The target is a ribbon-helix-helix protein CopG domain-containing protein.

Target sequence: MTMQKKVMTSIKLQKKLHQRLQQRIIEDGYGMRGKSKWIIESIESLLTLSDYPTLVDIAEDMDQLSDMVSIRVPETLMVRIEQAIVHVRKQYPKLEGVKSNLIRASIMQRLLRQSASVTEA

Starting minibinder sequence: DDDDDDDDDEEAVLEVLLNSSPEKLEKYLKIASRNGISFSSFVSEAARFIKLFRVDSVDGLKFLIDFVAERMVKRQ

Computed backbone of the complex, before any changes:
Amino acid sequence: MTMQKKVMTSIKLQKKLHQRLQQRIIEDGYGMRGKSKWIIESIESLLTLSDYPTLVDIAEDMDQLSDMVSIRVPETLMVRIEQAIVHVRKQYPKLEGVKSNLIRASIMQRLLRQSASVTEA
Amino acid sequence: DDDDDDDDDEEAVLEVLLNSSPEKLEKYLKIASRNGISFSSFVSEAARFIKLFRVDSVDGLKFLIDFVAERMVKRQ
Repeated sequence: MTMQKKVMTSIKLQKKLHQRLQQRIIEDGYGMRGKSKWIIESIESLLTLSDYPTLVDIAEDMDQLSDMVSIRVPETLMVRIEQAIVHVRKQYPKLEGVKSNLIRASIMQRLLRQSASVTEA
Repeated sequence: DDDDDDDDDEEAVLEVLLNSSPEKLEKYLKIASRNGISFSSFVSEAARFIKLFRVDSVDGLKFLIDFVAERMVKRQ
């Protein structure tokens, strides 16, 4: 892939998850314009976990998805996401909204961990 | 030091619950009671999610506990 082509995608988040995300982007030093980068990195990190399909399944249980967030995702990452969707559906064939739940799971997983600035020791 | 890590995770959940607002604790107890889930089962489920989500912060654990409670309501 020689071009940096990006795809706009939208997801819904719980209000409290969205609020925590916005605070965390600032805490992690991404600035107000770094939302897509922060989320992209979260997706890449999720896909490295051997048990990520379980996390995606659990994310489906989120309710009250009142907030809309738009991100610009590199086309190369979208290909990896589509491959991950196939993998998740093999393990959870009845799961709906897998792409959105994968993105929500990636955000949640990262938000449940301390920011990088705190983990130095 | 060969103790079960799950015991430490349950202790962490209990610490957050007992130090949370009385309103939140009462809400969680009511949710568990109405769904036929014991308080200890709620604590164990939250502790299991600590390992799944690799939780390592107090704010993360507070969010996780809320998520587990909401999940119990949805799955009734």

All structures and binding outcomes here are computed, not measured.

## Step 1: positions 52, 53, 60

The binder's swaps are Leu52 to Ile, Phe53 to Ile and Gly60 to Tyr. Leu52 rests on target Thr54, Phe53 sits among target Leu55, Ile58, Met108 and Leu112, and Gly60 grazes target Leu111 and Leu112.

The predicted binding change is a large decrease. The variant has no reliable placement, so contacts cannot explain the loss. The starting design remains the current lead.

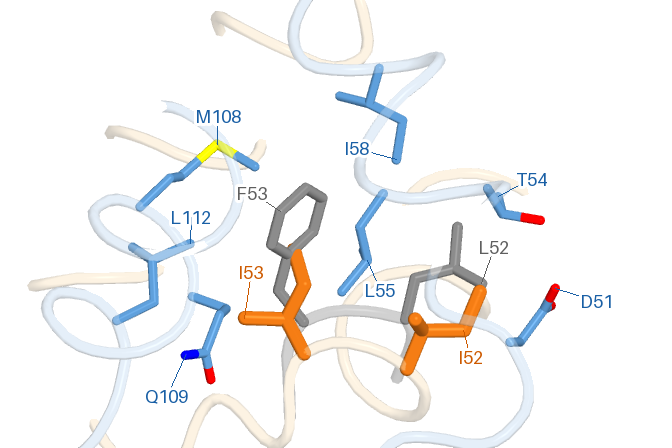
Phe53 to Ile and Leu52 to Ile near target Thr54, Leu55 and Met108, with old side chains gray, new ones orange and target residues blue. In every panel, a dashed line is a polar contact in that particular model; a bond that most other predictions lack is treated as absent in the text.

## Step 2: positions 1, 53, 63

This step swaps Asp1 to Ser, Phe53 to Trp and Phe63 to Leu. Asp1 has no lasting contact. Phe53, on helix 3, occupies a hydrophobic patch and hydrogen-bonds through its backbone to target Gln109. Phe63, on helix 4, touches target Lys16, Leu17, Met108 and Leu112.

The call: predicted binding is up, and all three swaps carry forward. Trp53 keeps the old contacts and adds packing against target Ala105 and Gln109, while Leu63 trades target Lys16 for Leu111. The larger indole ring probably fills the patch better, though its effect is not isolated.

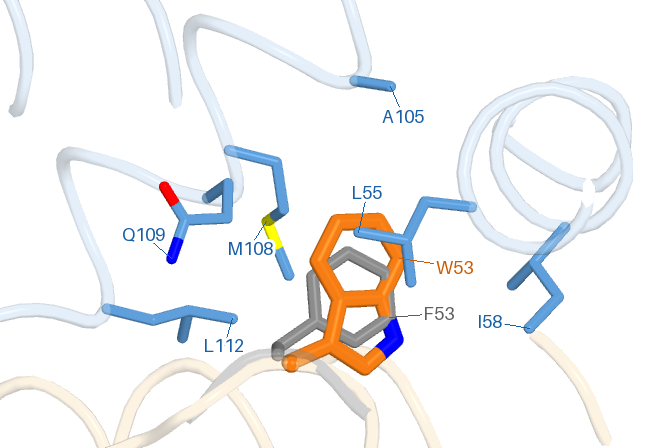
Phe53 to Trp among target Leu55, Ile58, Ala105, Met108, Gln109 and Leu112.

## Step 3: positions 49, 54, 70

The swaps are Phe49 to Leu, Arg54 to Lys and Glu70 to Arg. Phe49 leans on target Ile58. Loop residue Arg54 touches target Leu49, salt-bridges to Asp51 and makes a backbone hydrogen bond to Arg113. Glu70 bonds with target Gln14 and Lys16.

On assessment, the binder is predicted to fall far short of the current lead. Leu49 hardly reaches target Ile58, Lys54 keeps only target Leu49, and Arg70 turns to target Asp63 and Gln64. Thinner packing and a looser loop may both contribute.

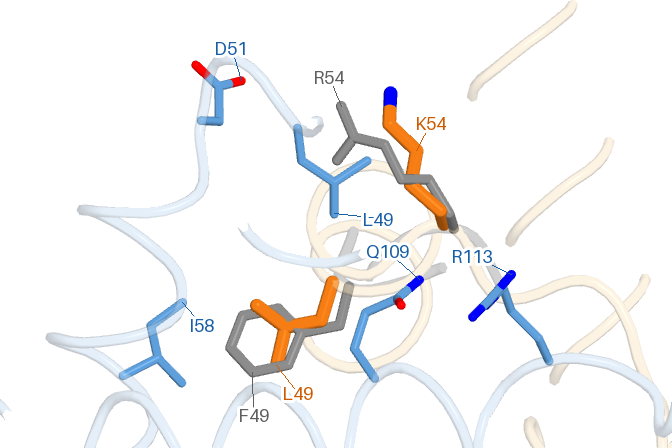
Arg54 to Lys and Phe49 to Leu near target Leu49, Asp51, Ile58 and Arg113.

## Step 4: positions 54, 55, 57

The loop between helices 3 and 4 takes Arg54 to Phe, Val55 to Leu and Ser57 to Asn. The old residues meet target Asp51, Leu112 and Gln114, respectively.

Set against the current lead, the variant's modelled binding is far inferior. No dependable pose emerges. Phenylalanine cannot form arginine's salt bridge, which is one possible cause.

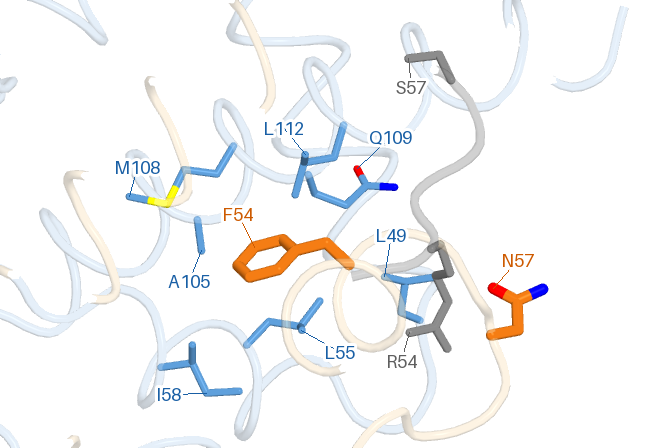
Arg54 to Phe and Ser57 to Asn, with target Leu49, Gln109 and Leu112.

## Step 5: positions 53, 57, 74

Here the swaps are Trp53 to Tyr, Ser57 to Thr and Lys74 to Arg. Trp53 fills the hydrophobic patch, Ser57 touches target Gln114, and Lys74 meets target Asp61, Asp63 and the Glu60 backbone.

The computed change in binding is a decrease. Tyr53 loses target Ile58 and Ala105, Thr57 keeps its contact, and Arg74 exchanges the backbone bond for a salt bridge to target Asp63. Reduced coverage by the smaller, more polar ring is a plausible cause.

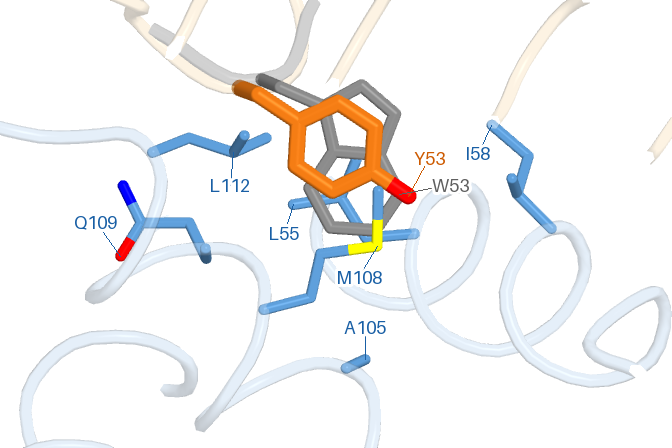
Trp53 to Tyr, with target Leu55, Ile58, Ala105 and Met108.

## Step 6: positions 49, 60, 67

This step combines Phe49 to Ile, Gly60 to Asp and Phe67 to Tyr. Both phenylalanines touch target Ile58, and Phe67 also reaches target Met62 and Met108. Gly60 lies beside target Leu111 and Leu112.

The call here is that predicted binding is sharply down. The pose is uncertain, but placing a charge and a hydroxyl beside greasy side chains could be costly.

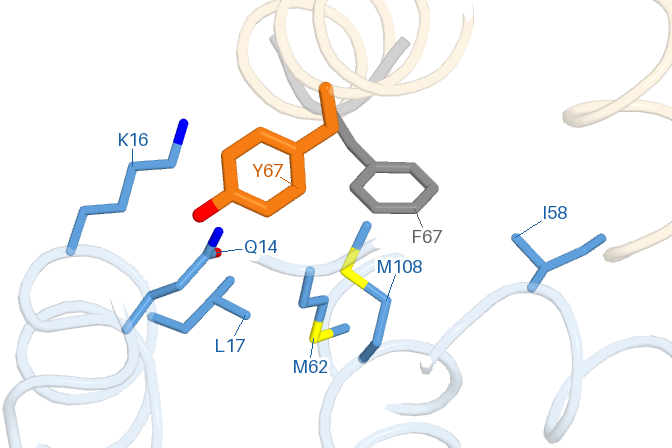
Phe67 to Tyr, laid onto the earlier design's pose, with target Ile58, Met62 and Met108.

## Step 7: positions 53, 54, 67

The swaps are Trp53 to Phe, Arg54 to Lys and Phe67 to Trp. Trp53 and Phe67 share target Ile58 and Met108, while Arg54 bonds to target Asp51 and Arg113.

In the prediction, this binder greatly underperforms the current lead. Phe53 gives up target Ala105 and Lys54 loses both polar links, although Trp67 adds target Ala59. Lysine keeps the charge, so arginine's reach and forked tip may be what this site needs.

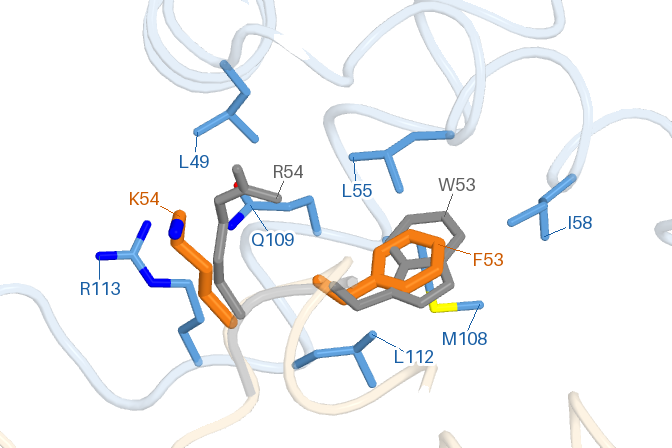
Trp53 to Phe and Arg54 to Lys near target Leu49, Leu55, Gln109 and Arg113.

## Step 8: positions 59, 70, 71

Helix 4 takes Asp59 to Pro, Glu70 to Lys and Arg71 to Leu. Asp59 brushes target Arg20, Glu70 bonds with target Gln14 and Lys16, and Arg71 salt-bridges to target Asp61.

Compared with the current lead, expected binding is inferior. Pro59 still brushes its neighbor, Lys70 loses both bonds, and Leu71 touches target Asp61 without pairing with it. Binder Lys74 also drops its hydrogen bond. The combined loss of polar links, with nothing replacing them, likely hurts.

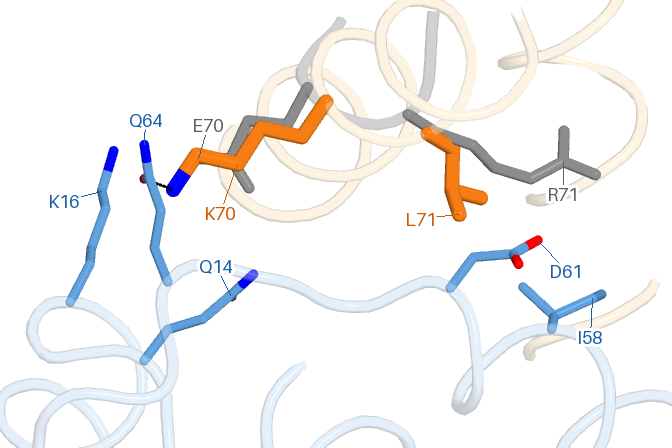
Arg71 to Leu and Glu70 to Lys near target Gln14, Lys16 and Asp61.

## Step 9: positions 12, 32, 41

The swaps are Ala12 to Leu, Ala32 to Ser and Ser41 to Ala, on helices 1, 2 and 3. None of the old residues holds a target contact.

The predicted binding change is essentially none, and the current lead stays. The new residues also make no lasting contact, which probably explains the tolerance.

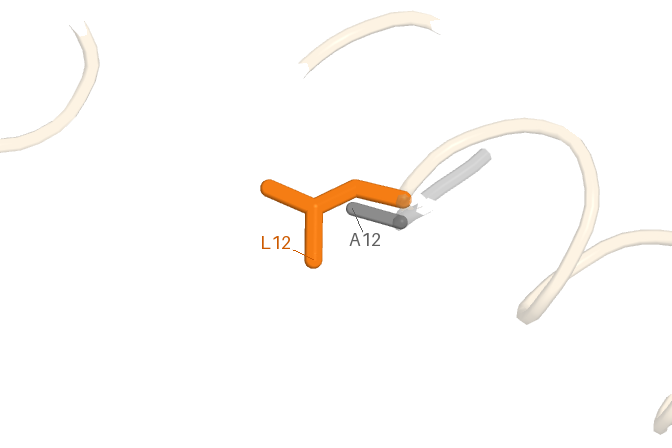
Ala12 to Leu, with no target residue close enough to draw.

## Step 10: positions 52, 54, 70

This step swaps Leu52 to Gln, Arg54 to Lys and Glu70 to Trp. Leu52 lies against target Thr54, Leu55 and Ile58. Arg54 pairs with target Asp51, and Glu70 with target Lys16.

The call is that modelled binding is far down. Gln52 and Lys54 only skim the target, while Trp70 settles against target Asp61, Met62 and Asp63. Binder Asp56 also loses its salt bridge to target Arg113. Helix 3 and the loop appear to loosen together.

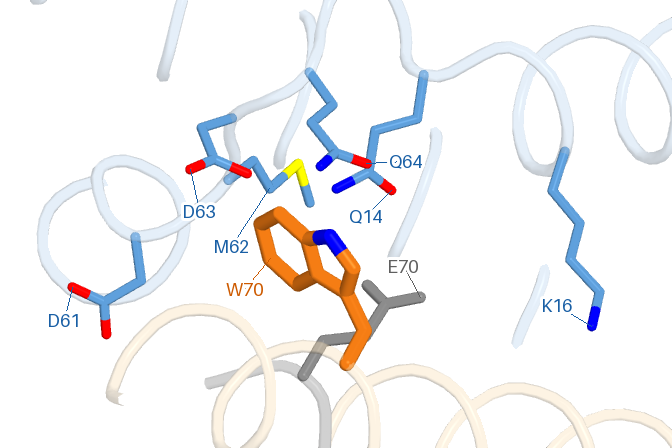
Glu70 to Trp, with target Lys16, Asp61, Met62 and Asp63.

## Step 11: positions 59, 60, 74

The swaps are Asp59 to Glu, Gly60 to Tyr and Lys74 to Tyr. Asp59 lightly touches target Arg20, Gly60 grazes target Leu111 and Leu112, and Lys74 meets target Glu60, Asp61 and Asp63.

Once assessed, the binder is expected to trail the current lead badly. It cannot be placed with confidence. As in step 1, tyrosine may crowd a spot where glycine allows close approach, but neither step tests that alone.

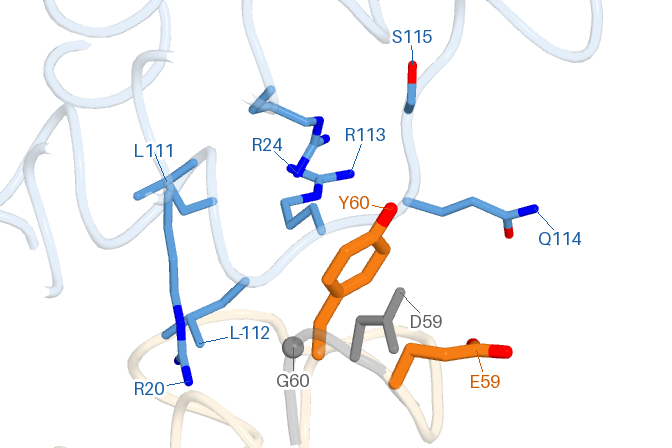
Gly60 to Tyr and Asp59 to Glu near target Arg20, Leu111 and Leu112.

## Step 12: positions 52, 53, 56

This step combines Leu52 to His, Trp53 to Met and Asp56 to Glu. Leu52 and Trp53 cover target Leu55 and Ile58, and Asp56 bonds to target Arg113 and the Gln114 backbone.

Against the current lead, computed binding proves far inferior. There is no trustworthy pose to explain it, though a polar histidine and a flexible methionine may cover the hydrophobic surface poorly.

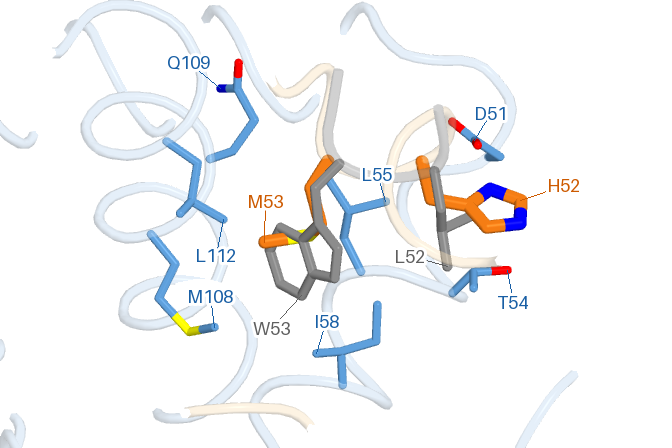
Trp53 to Met and Leu52 to His near target Thr54, Leu55, Ile58 and Met108.

## Step 13: positions 26, 70, 71

The swaps are Glu26 to Gln, Glu70 to Gln and Arg71 to Ser. Glu26 has no stable contact. Glu70 hydrogen-bonds to target Gln14 and salt-bridges to Lys16, while Arg71 pairs with target Asp61.

The predicted change in binding is an increase, and this variant becomes the current lead. Gln26 stays off the interface. Gln70 keeps target Gln14 and adds packing and a hydrogen bond at Asp63, using that residue's backbone. Ser71 hydrogen-bonds to target Asp61. Elsewhere, binder Phe67 reaches target Asp61, Arg75 bonds to the target Asp57 backbone, and Lys24 comes near the like-charged target Lys16.

Two salt bridges go, yet the prediction improves. A neutral amide and a small hydroxyl may let helix 4 sit more snugly against this acidic stretch, though their shares cannot be separated.

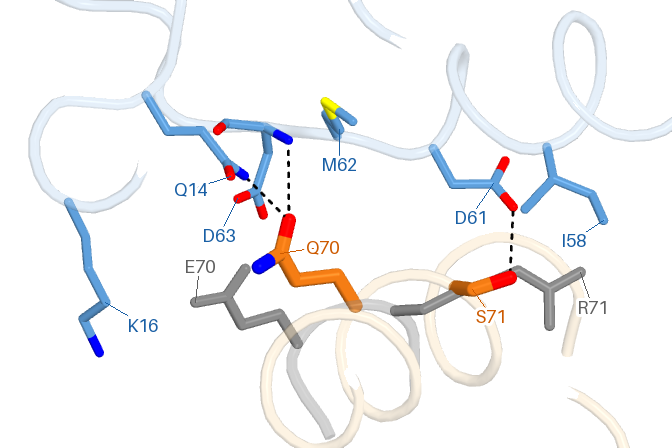
Glu70 to Gln and Arg71 to Ser near target Gln14, Lys16, Asp61 and Asp63.

## Step 14: positions 53, 71, 74

This step swaps Trp53 to Phe, Ser71 to Arg and Lys74 to Leu. Trp53 spans the patch that includes target Ala105, and Ser71 and Lys74 both touch target Asp61.

The call: predicted binding is steeply down. Phe53 loses target Ala105 and its backbone bond to Gln109. Arg71 regains its salt bridge and Leu74 lies against target Asp61 and Asp63, but binder Gln70 and Arg75 lose their bonds to the target backbone. The variant seems to undo features of both earlier gains.

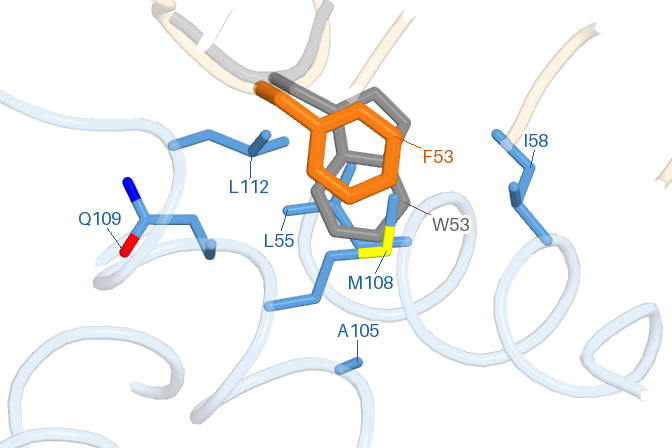
Trp53 to Phe, with target Ile58, Ala105, Met108 and Gln109.

## Step 15: positions 24, 64, 66

The swaps are Lys24 to Phe, Leu64 to Val and Asp66 to Leu. Lys24 sits near target Lys16, Asp66 salt-bridges to that same lysine, and Leu64 rests on target Leu112.

The modelled binding change is a decrease. Val64 keeps its contact, Phe24 and Leu66 hold none, and Gln70 loses its bond to the target Asp63 backbone. The lost polar links may outweigh any relief of charge repulsion.

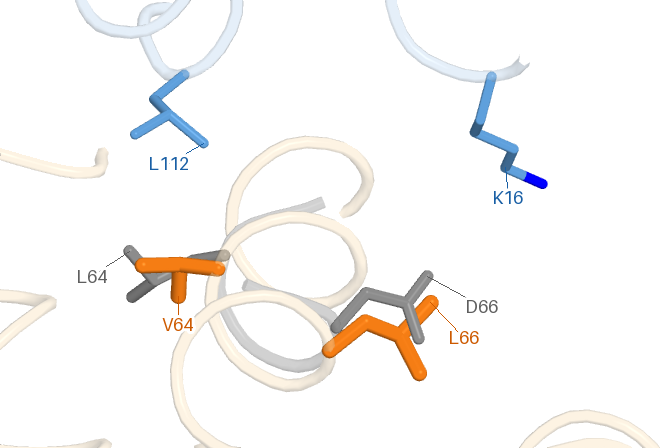
Leu64 to Val and Asp66 to Leu, with target Lys16 and Leu112.

## Step 16: positions 49, 54, 75

This step combines Phe49 to Tyr, Arg54 to Tyr and Arg75 to Lys. Phe49 touches target Ile58, Arg54 pairs with target Asp51, and Arg75 bridges target Asp57 and Asp61.

The call is that expected binding is down by a wide margin. Both tyrosines preserve the packing, but Tyr54 lacks the salt bridge and Lys75 only grazes target Asp61. Losing the two arginines' charge pairs is the likeliest explanation.

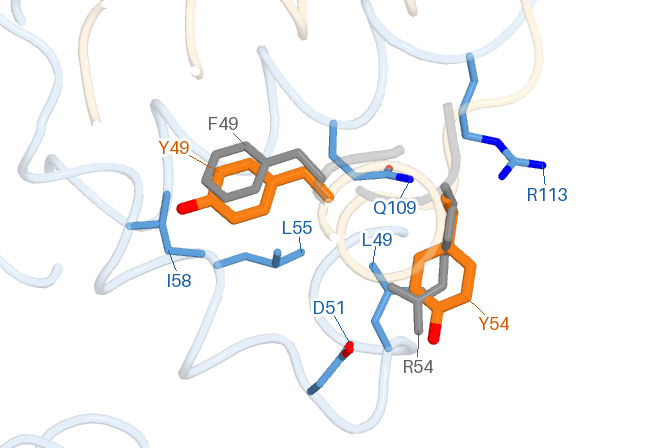
Arg54 to Tyr and Phe49 to Tyr near target Leu49, Asp51, Ile58 and Arg113.

## The resulting design

The best design is the one from step 13, predicted to bind far better than the start. It carries Asp1 to Ser, Glu26 to Gln, Phe53 to Trp, Phe63 to Leu, Glu70 to Gln and Arg71 to Ser, and its interface is modelled with confidence.

Final sequence: SDDDDDDDDEEAVLEVLLNSSPEKLQKYLKIASRNGISFSSFVSEAARFIKLWRVDSVDGLKLLIDFVAQSMVKRQ

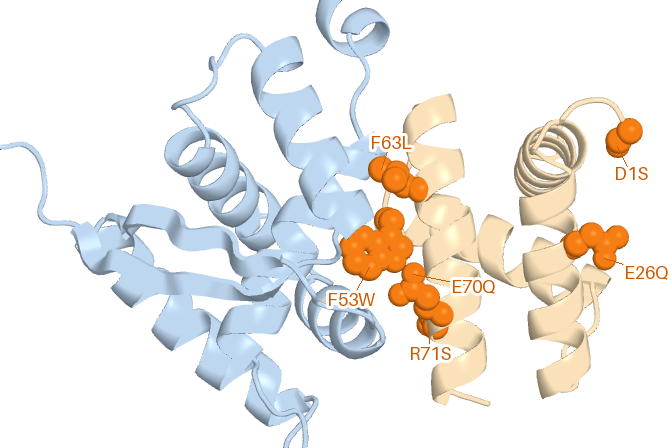
The whole final complex, with the target pale blue, the binder pale orange and side chains that differ from the start as orange spheres.

## What the target wants

Swaps always come in groups, so each position's preference is an inference. The predictions favor a hydrophobic center over target Leu55, Ile58, Ala105, Met108 and Leu112. Binder Trp53 supplies a large aromatic ring there, supported by Phe49, Leu52, Val55, Leu63, Leu64 and Phe67.

Around that center, they favor arginine at binder position 54 for target Asp51, arginine at 75 for target Asp57 and Asp61, and aspartate at 66 for target Lys16. At binder positions 70 and 71, the neutral hydrogen-bonding pair of glutamine and serine fares better than the original charged pair.

The predictions argue against smaller side chains at binder position 53, polar ones at 52, bulk or charge in place of Gly60, and lysine as a substitute for Arg54 or Arg75.